Q: How can a small binder fit a surface where acidic side chains crowd around greasy ones? The target is a DNA-binding phage protein from Pseudomonadota.

Target: MALTRDFKETVKARAERDPEFRVALLEEALDAFLNADLNTGKVLLRDYVNATVGFEQLGAQLQKSPKSLMRMLGERGNPRADNLFAVVAHLKAHEGVSFSVRRSGRP

Starting binder: DEELLTKFKQKLRLLRVLVKMDIKKYRRLLKRVKSKKIRRKIRRKIRRVKRKAKDLIKKIVKKFKKKMGKKYHKVIDKYGKEFIKKVDKI

Here is the predicted structure of the unmutated complex.
């Protein structure tokens, strides 16, 4: 795997062709949020959006400006919880999936 | 350097997702394949994917530690070790 040079292009190409990978990417963003890592969660959510609907289409779907959404998920964005989870809920519904929370790291 | 830390964490999380999906493909094959010879070959491929991923995590850790101030090195090492364990559990 040539991950250092073509990493984001590999992720985007895979997400475009593989619905299970897209869902896994969205799940990974949610896991980052649940670990209180807002910055990493925002970046992963941007990766998801860029590999799927894009910010123009997402803006049309949520009736929000694409720039507002990009700013919200940008490096300096500190989204309100209602705005963030509205985006997450929309993307979850777009994928037609349900998420459930399970504890990891068993005994 | 908070930006670089985020990029580091993003890269490890994306790597894990890629590895997880590749291994999931092999595990689905194992459910269908009965030949002991072929099943052994598939399990070797899974082990190889995990080994390569862990080696790449180690390279990424070294690379980002060179880019970042020493105050970030402890968190980078800790995160890298966590993700090596996560890869093992796939």
């Amino acid at each position: 795997m040539a991950l250092t040079r073509d990493f984001k292009e590999t992720v985007k190409a895979r997400a475009e062709r593989d619905p299970e990978f897209r869902v896994a990417l969205l799940e990974e963003a949610l896991d980052a949020f649940l670990n209180a890592d807002l910055n990493t969660g925002k970046v992963l959510l941007r990766d998801y959006v860029n590999a799927t609907v894009g910010f123009e289409q997402l803006g049309a779907q949520l009736q929000k400006s694409p720039k507002s959404l990009m700013r919200m998920l940008g490096e300096r964005g500190n989204p309100r919880a209602d705005n963030l989870f509205a985006v997450v809920a929309h993307l979850k519904a777009h994928e037609g999936v349900s998420f459930s929370v399970r504890r990891s790291g068993r005994p | 350097d908070e930006e670089l830390l985020t990029k580091f964490k993003q890269k490890l999380r994306l790597l894990r997702v890629l590895v997880k999906m590749d291994i999931k493909k092999y595990r689905r094959l194992l459910k269908r394949v009965k030949s002991k010879k072929i099943r052994r070959k598939i399990r070797r491929k899974i082990r190889r994917v995990k080994r390569k991923a862990k080696d790449l995590i180690k390279k990424i850790v070294k690379k980002f530690k060179k880019k970042m101030g020493k105050k970030y090195h402890k968190v980078i090492d800790k995160y890298g070790k966590e993700f090596i364990k996560k890869v093992d559990k796939i």

A: It must accommodate the charges while covering the nonpolar parts, here mostly with its first helix. All structures and changes in binding come from computation, not experiment. Each variant edits the template, the best binder so far.

Q: What do V17→Y and R28→W do? V17 rests against target F21, A24 and E28, and R28 pairs with target E20.

A: The calculation strongly disfavors them and finds no reliable placement for the binder. Tyrosine may be too bulky, or the lost salt bridge may matter.

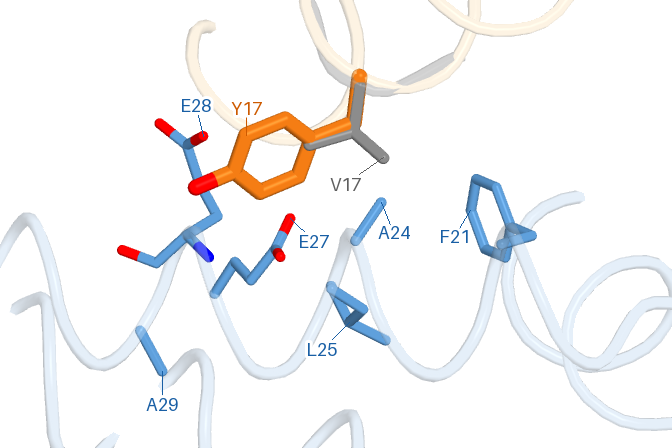
V17→Y laid onto the earlier pose near target F21, A24 and E28, with old side chain gray, new orange and target blue. Throughout, dashed lines are the polar contacts of just the one model drawn; the text follows the consensus of the predictions, so the two can differ.

Q: And L18→W with K20→R? L18 touches target F21, while K20 has no stable partner.

A: This variant is predicted to bind more tightly and becomes the template. W18 spreads across target T10, V11, R14 and F21, whereas R20 only grazes the target. The broad ring plausibly covers more nonpolar surface, though the edits are not separated.

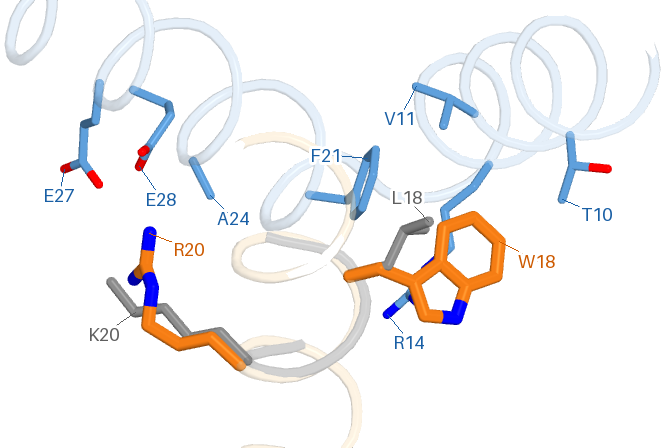
L18→W and K20→R by target T10, V11, R14, F21 and E27.

Q: What about E3→R and T6→F? E3 sits near like-charged target E75, and T6 meets target N39 and V43.

A: The modelled interface deteriorates. R3 finds no partner and F6 adds target T40, but the links from binder K9 to target D37 and Q10 to target D47 vanish. Perhaps the ring displaces its neighbors.

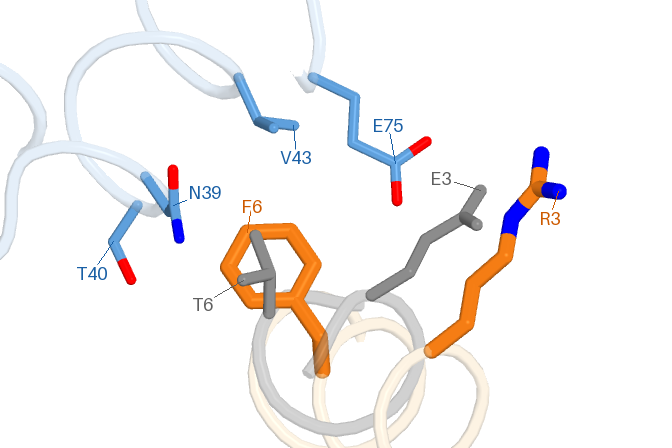
T6→F and E3→R with target N39, T40, V43 and E75.

Q: K7 grazes target M1, and Q10 lies on target V43 while hydrogen-bonding to D47. Suppose K7→R and Q10→A?

A: They are predicted to be harmless, but the template stays. R7 makes no lasting contact, and A10 touches target V43 and L44. The hydrogen bond seems dispensable.

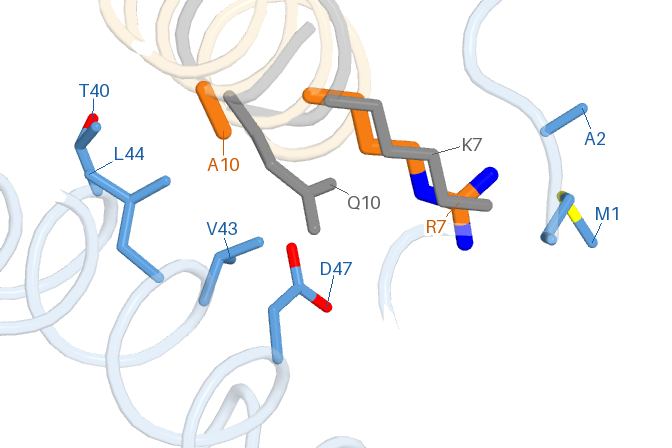
Q10→A and K7→R with target M1, V43, L44 and D47.

Q: How about L14→Y and I60→L? L14 nestles among target F7, V11 and L44; I60 has no steady contact.

A: Weaker binding is predicted. L60 stays clear of the target. Y14 hydrogen-bonds to target D47 but leaves F7, and binder R13 loses some packing. Leucine probably fits this greasy patch better.

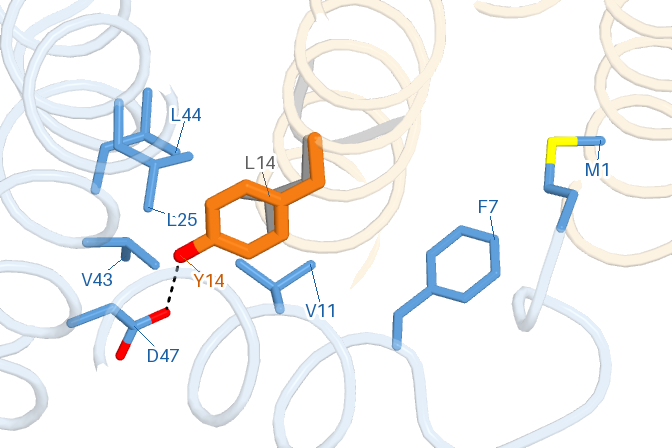
L14→Y among target F7, V11, L25, L44 and D47.

Q: Take K9→R and R13→K. K9 pairs with target D37, while R13 bridges target E28 and D31 and lies against A32 and L44.

A: They are predicted to diminish binding sharply. The salt bridges survive, but K13 no longer packs against target E28 or A32. Arginine's flat, branched tip may supply a fit that charge alone cannot.

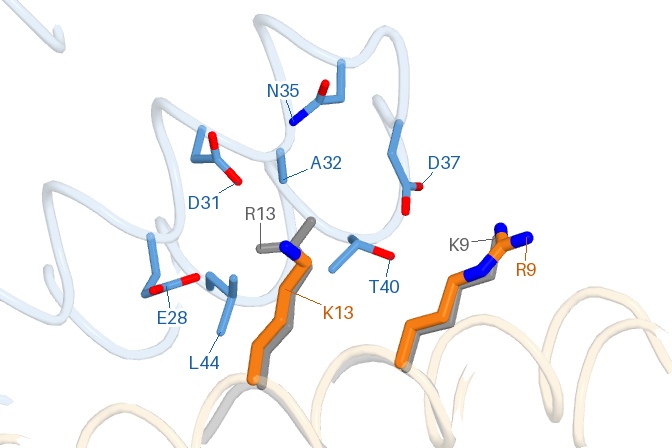
R13→K and K9→R near target E28, D31, A32 and D37.

Q: What of L14→R and L15→I? L14 contacts target F7, V11 and L44, and L15 brushes target F7.

A: The modelled interface deteriorates badly, and the binder shifts. R14 on the binder pairs with target D47 but abandons F7 and L44, while I15 loses touch. A charge in this nonpolar spot is likely costly.

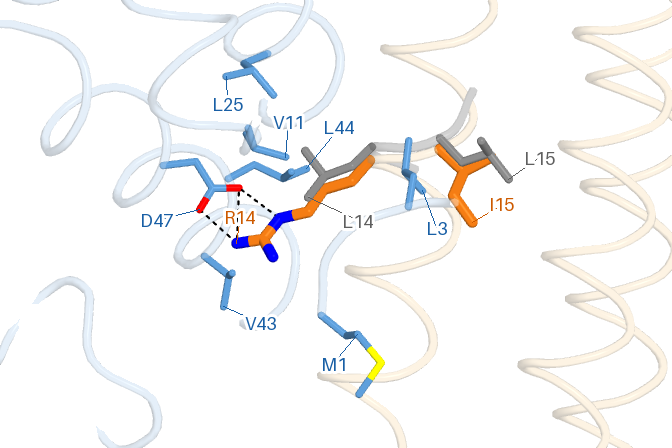
L14→R and L15→I near target V11, L44 and D47.

Q: And W18→T with M21→W? W18 covers target T10, V11, R14 and F21; M21 touches target E20, F21 and A24.

A: Much weaker binding is predicted. T18 hardly reaches the target, and W21 leaves target A24 for R14 and D18, hydrogen-bonding to the latter. Lost coverage at 18 or excess bulk at 21 could be responsible.

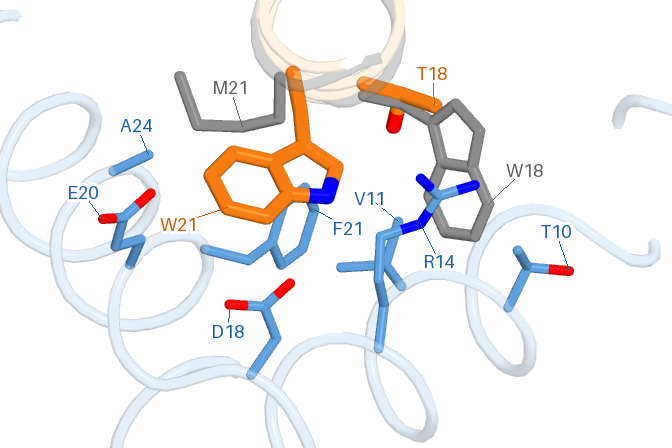
M21→W and W18→T around target R14, D18, E20 and F21.

Q: What happens with K9→R and R28→M? The old residues pair with target D37 and E20, respectively.

A: The calculation disfavors the pair. R9 keeps its bridge and adds target T40, but M28 has no partner. Losing the attraction to target E20 may explain it, though R9 cannot be cleared.

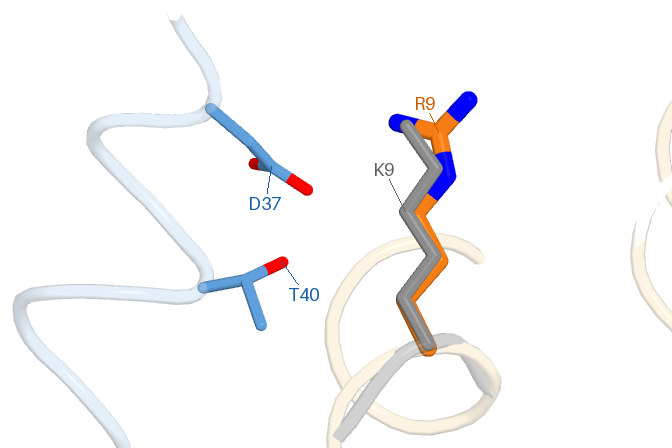
K9→R beside target D37 and T40.

Q: Consider T6→V, R20→N and D22→E. T6 meets target N39 and V43, R20 skims target A24, E27 and E28, and D22 pairs with target R14.

A: Together they are predicted to be harmful. V6 and E22 preserve their contacts, while N20 makes none. Binder W18 loses target V11 and binder K25 loses target D18, but no single cause stands out.

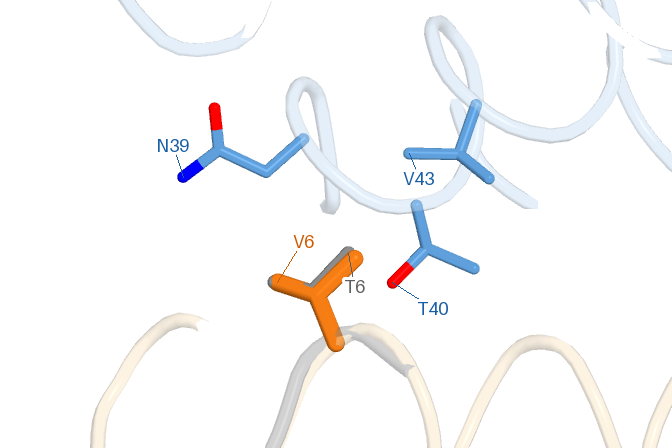
T6→V beside target N39, T40 and V43.

Q: What about R13→F and V17→M? R13 bridges target E28 and D31, and V17 touches target F21, A24 and E28.

A: This variant is predicted to bind far more weakly. F13 lies on target T40 and L44 without salt bridges, probably leaving the acids poorly compensated. M17 adds target L25 and may crowd the helix.

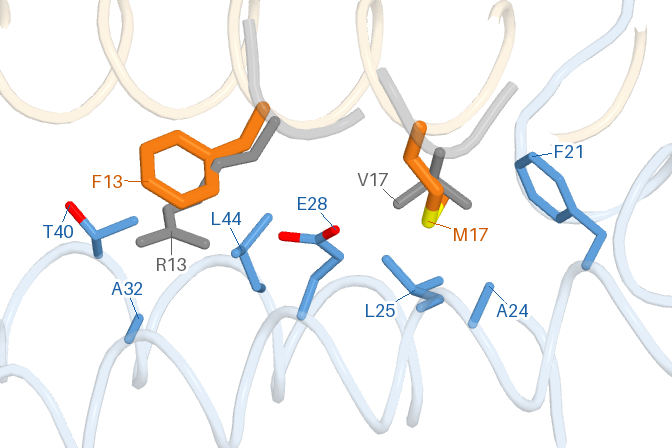
R13→F and V17→M near target F21, L25, E28, T40 and L44.

Q: And V17→A, M21→V and K52→E? V17 and M21 share target F21 and A24, while K52 has no steady contact.

A: These are predicted to boost binding, and they join W18 and R20 in the template. A17 touches only target A24, V21 meets target R14, E20 and F21, and E52 grazes target M1. Binder R13 now packs against target D31 too, so smaller side chains may let the helix settle closer.

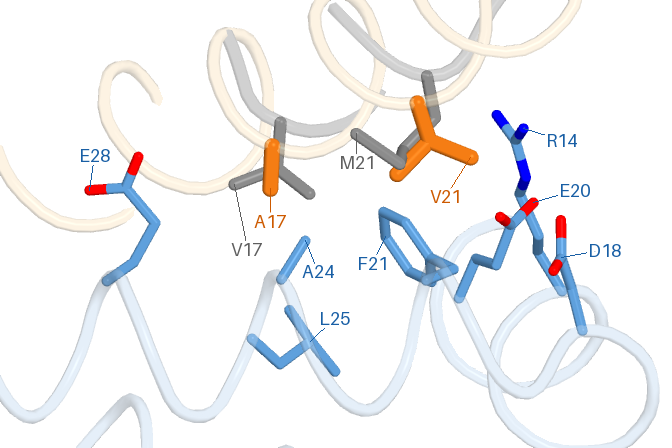
M21→V and V17→A facing target R14, E20, F21 and A24.

Q: R16 bridges target E28 and D31, and K24 brushes target E20. What follows from R16→D and K24→R?

A: The calculation heavily disfavors them, and the binder docks differently. R24 now bridges target E27, E28 and D31, while D16 has no partner. Aspartate is probably repelled by that acidic cluster.

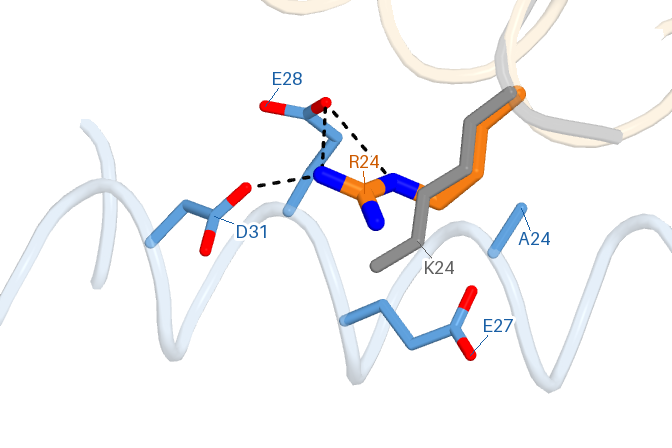
K24→R near target E27, E28 and D31, with the old binder laid onto the new pose.

Q: How do K9→H and R16→Y fare? K9 contacts target D37 and T40; R16 pairs with target E28 and D31.

A: Predicted binding hardly changes, so the template stands. H9 hydrogen-bonds to target D37, and Y16 lies against target E28. Apparently neutral polar rings can substitute for these charges.

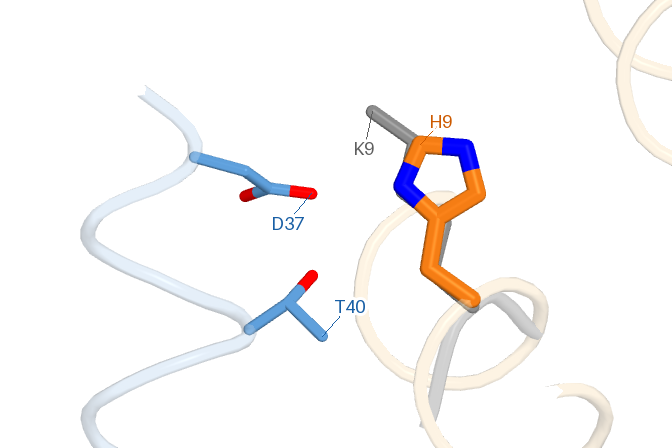
K9→H beside target D37 and T40.

Q: Suppose A17→V, W18→L and R20→K? A17 touches target A24, W18 covers the patch around target V11, and R20 now bridges target E27 and E28.

A: These reversions are predicted to diminish binding. V17 regains target F21 and E28, L18 trades target T10 and V11 for F7, and K20 loses contact. Binder R13 and R16 each lose an interaction with target D31, suggesting looser seating.

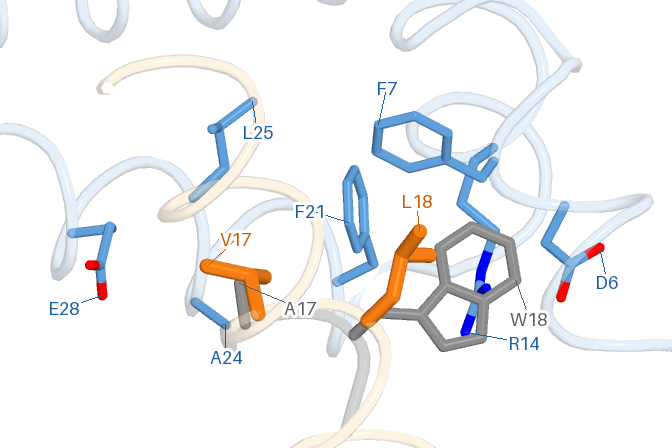
W18→L and A17→V near target F7, R14, F21 and A24.

Q: What of R20→L, L56→F and K89→R? R20 pairs with target E27 and E28, L56 touches target L3, and K89 has no partner.

A: The calculation is indifferent, and they are not kept. F56 adds target T4, while L20 and R89 make no steady contact. The bridges from position 20 seem optional, unless F56 compensates.

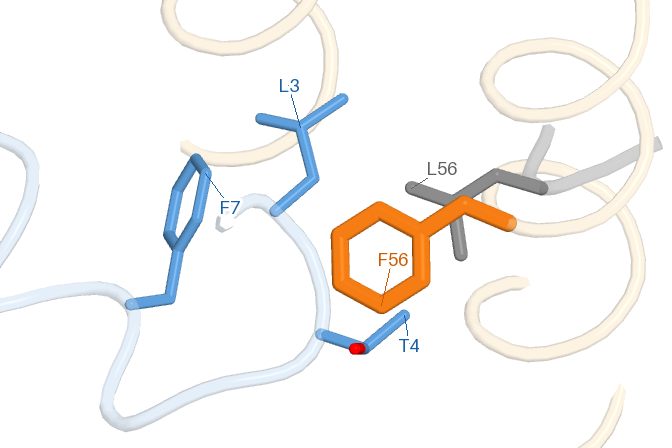
L56→F near target L3, T4 and F7.

Q: And W18→E, K25→N and V49→W? W18 covers target T10, V11, R14 and F21, K25 pairs with target D18 near like-charged R14, and V49 grazes target M1.

A: The modelled interface is about as good, and the template stays. E18 pairs with target R14, N25 loses contact, and W49 rests on target R5. The new interactions and reduced repulsion may offset the missing ring.

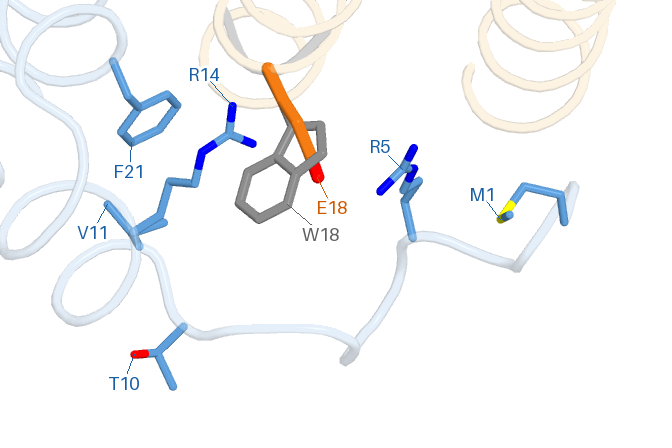
W18→E near target T10, V11, R14 and F21.

Q: Which design comes out best?

A: The one carrying V17→A, L18→W, K20→R, M21→V and K52→E. It is predicted to bind far more tightly than the start, with a confidently modelled interface.

Final binder: DEELLTKFKQKLRLLRAWVRVDIKKYRRLLKRVKSKKIRRKIRRKIRRVKREAKDLIKKIVKKFKKKMGKKYHKVIDKYGKEFIKKVDKI

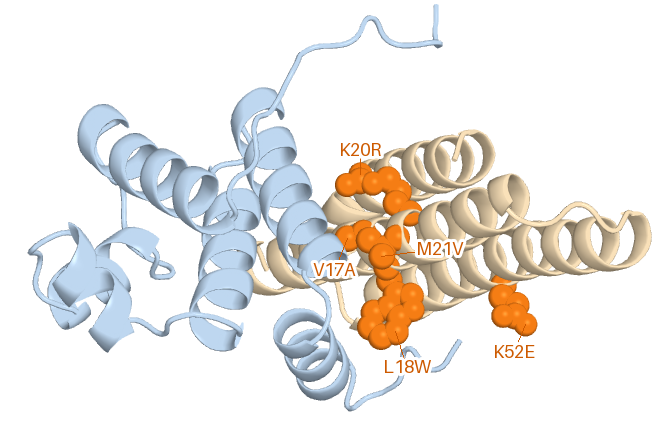
The final complex, with target pale blue, binder pale orange and changed side chains as orange spheres.

Q: What does this target want from a binder?

A: With the caution that edits came in groups, the predictions favor arginine at binder position 13 against target E28 and D31, and leucine at 14 against target F7, V11 and L44. They favor compact residues at 17 and 21, facing target A24 and F21. Tryptophan suits 18, although glutamate paired with target R14 is tolerated alongside other edits. At the edges, they support a hydrogen-bond donor at 9 for target D37 and a positive charge at 28 for target E20.

They argue against bulk at 6, 17 and 21, tyrosine or arginine at 14, lysine or phenylalanine at 13, and an acid at 16.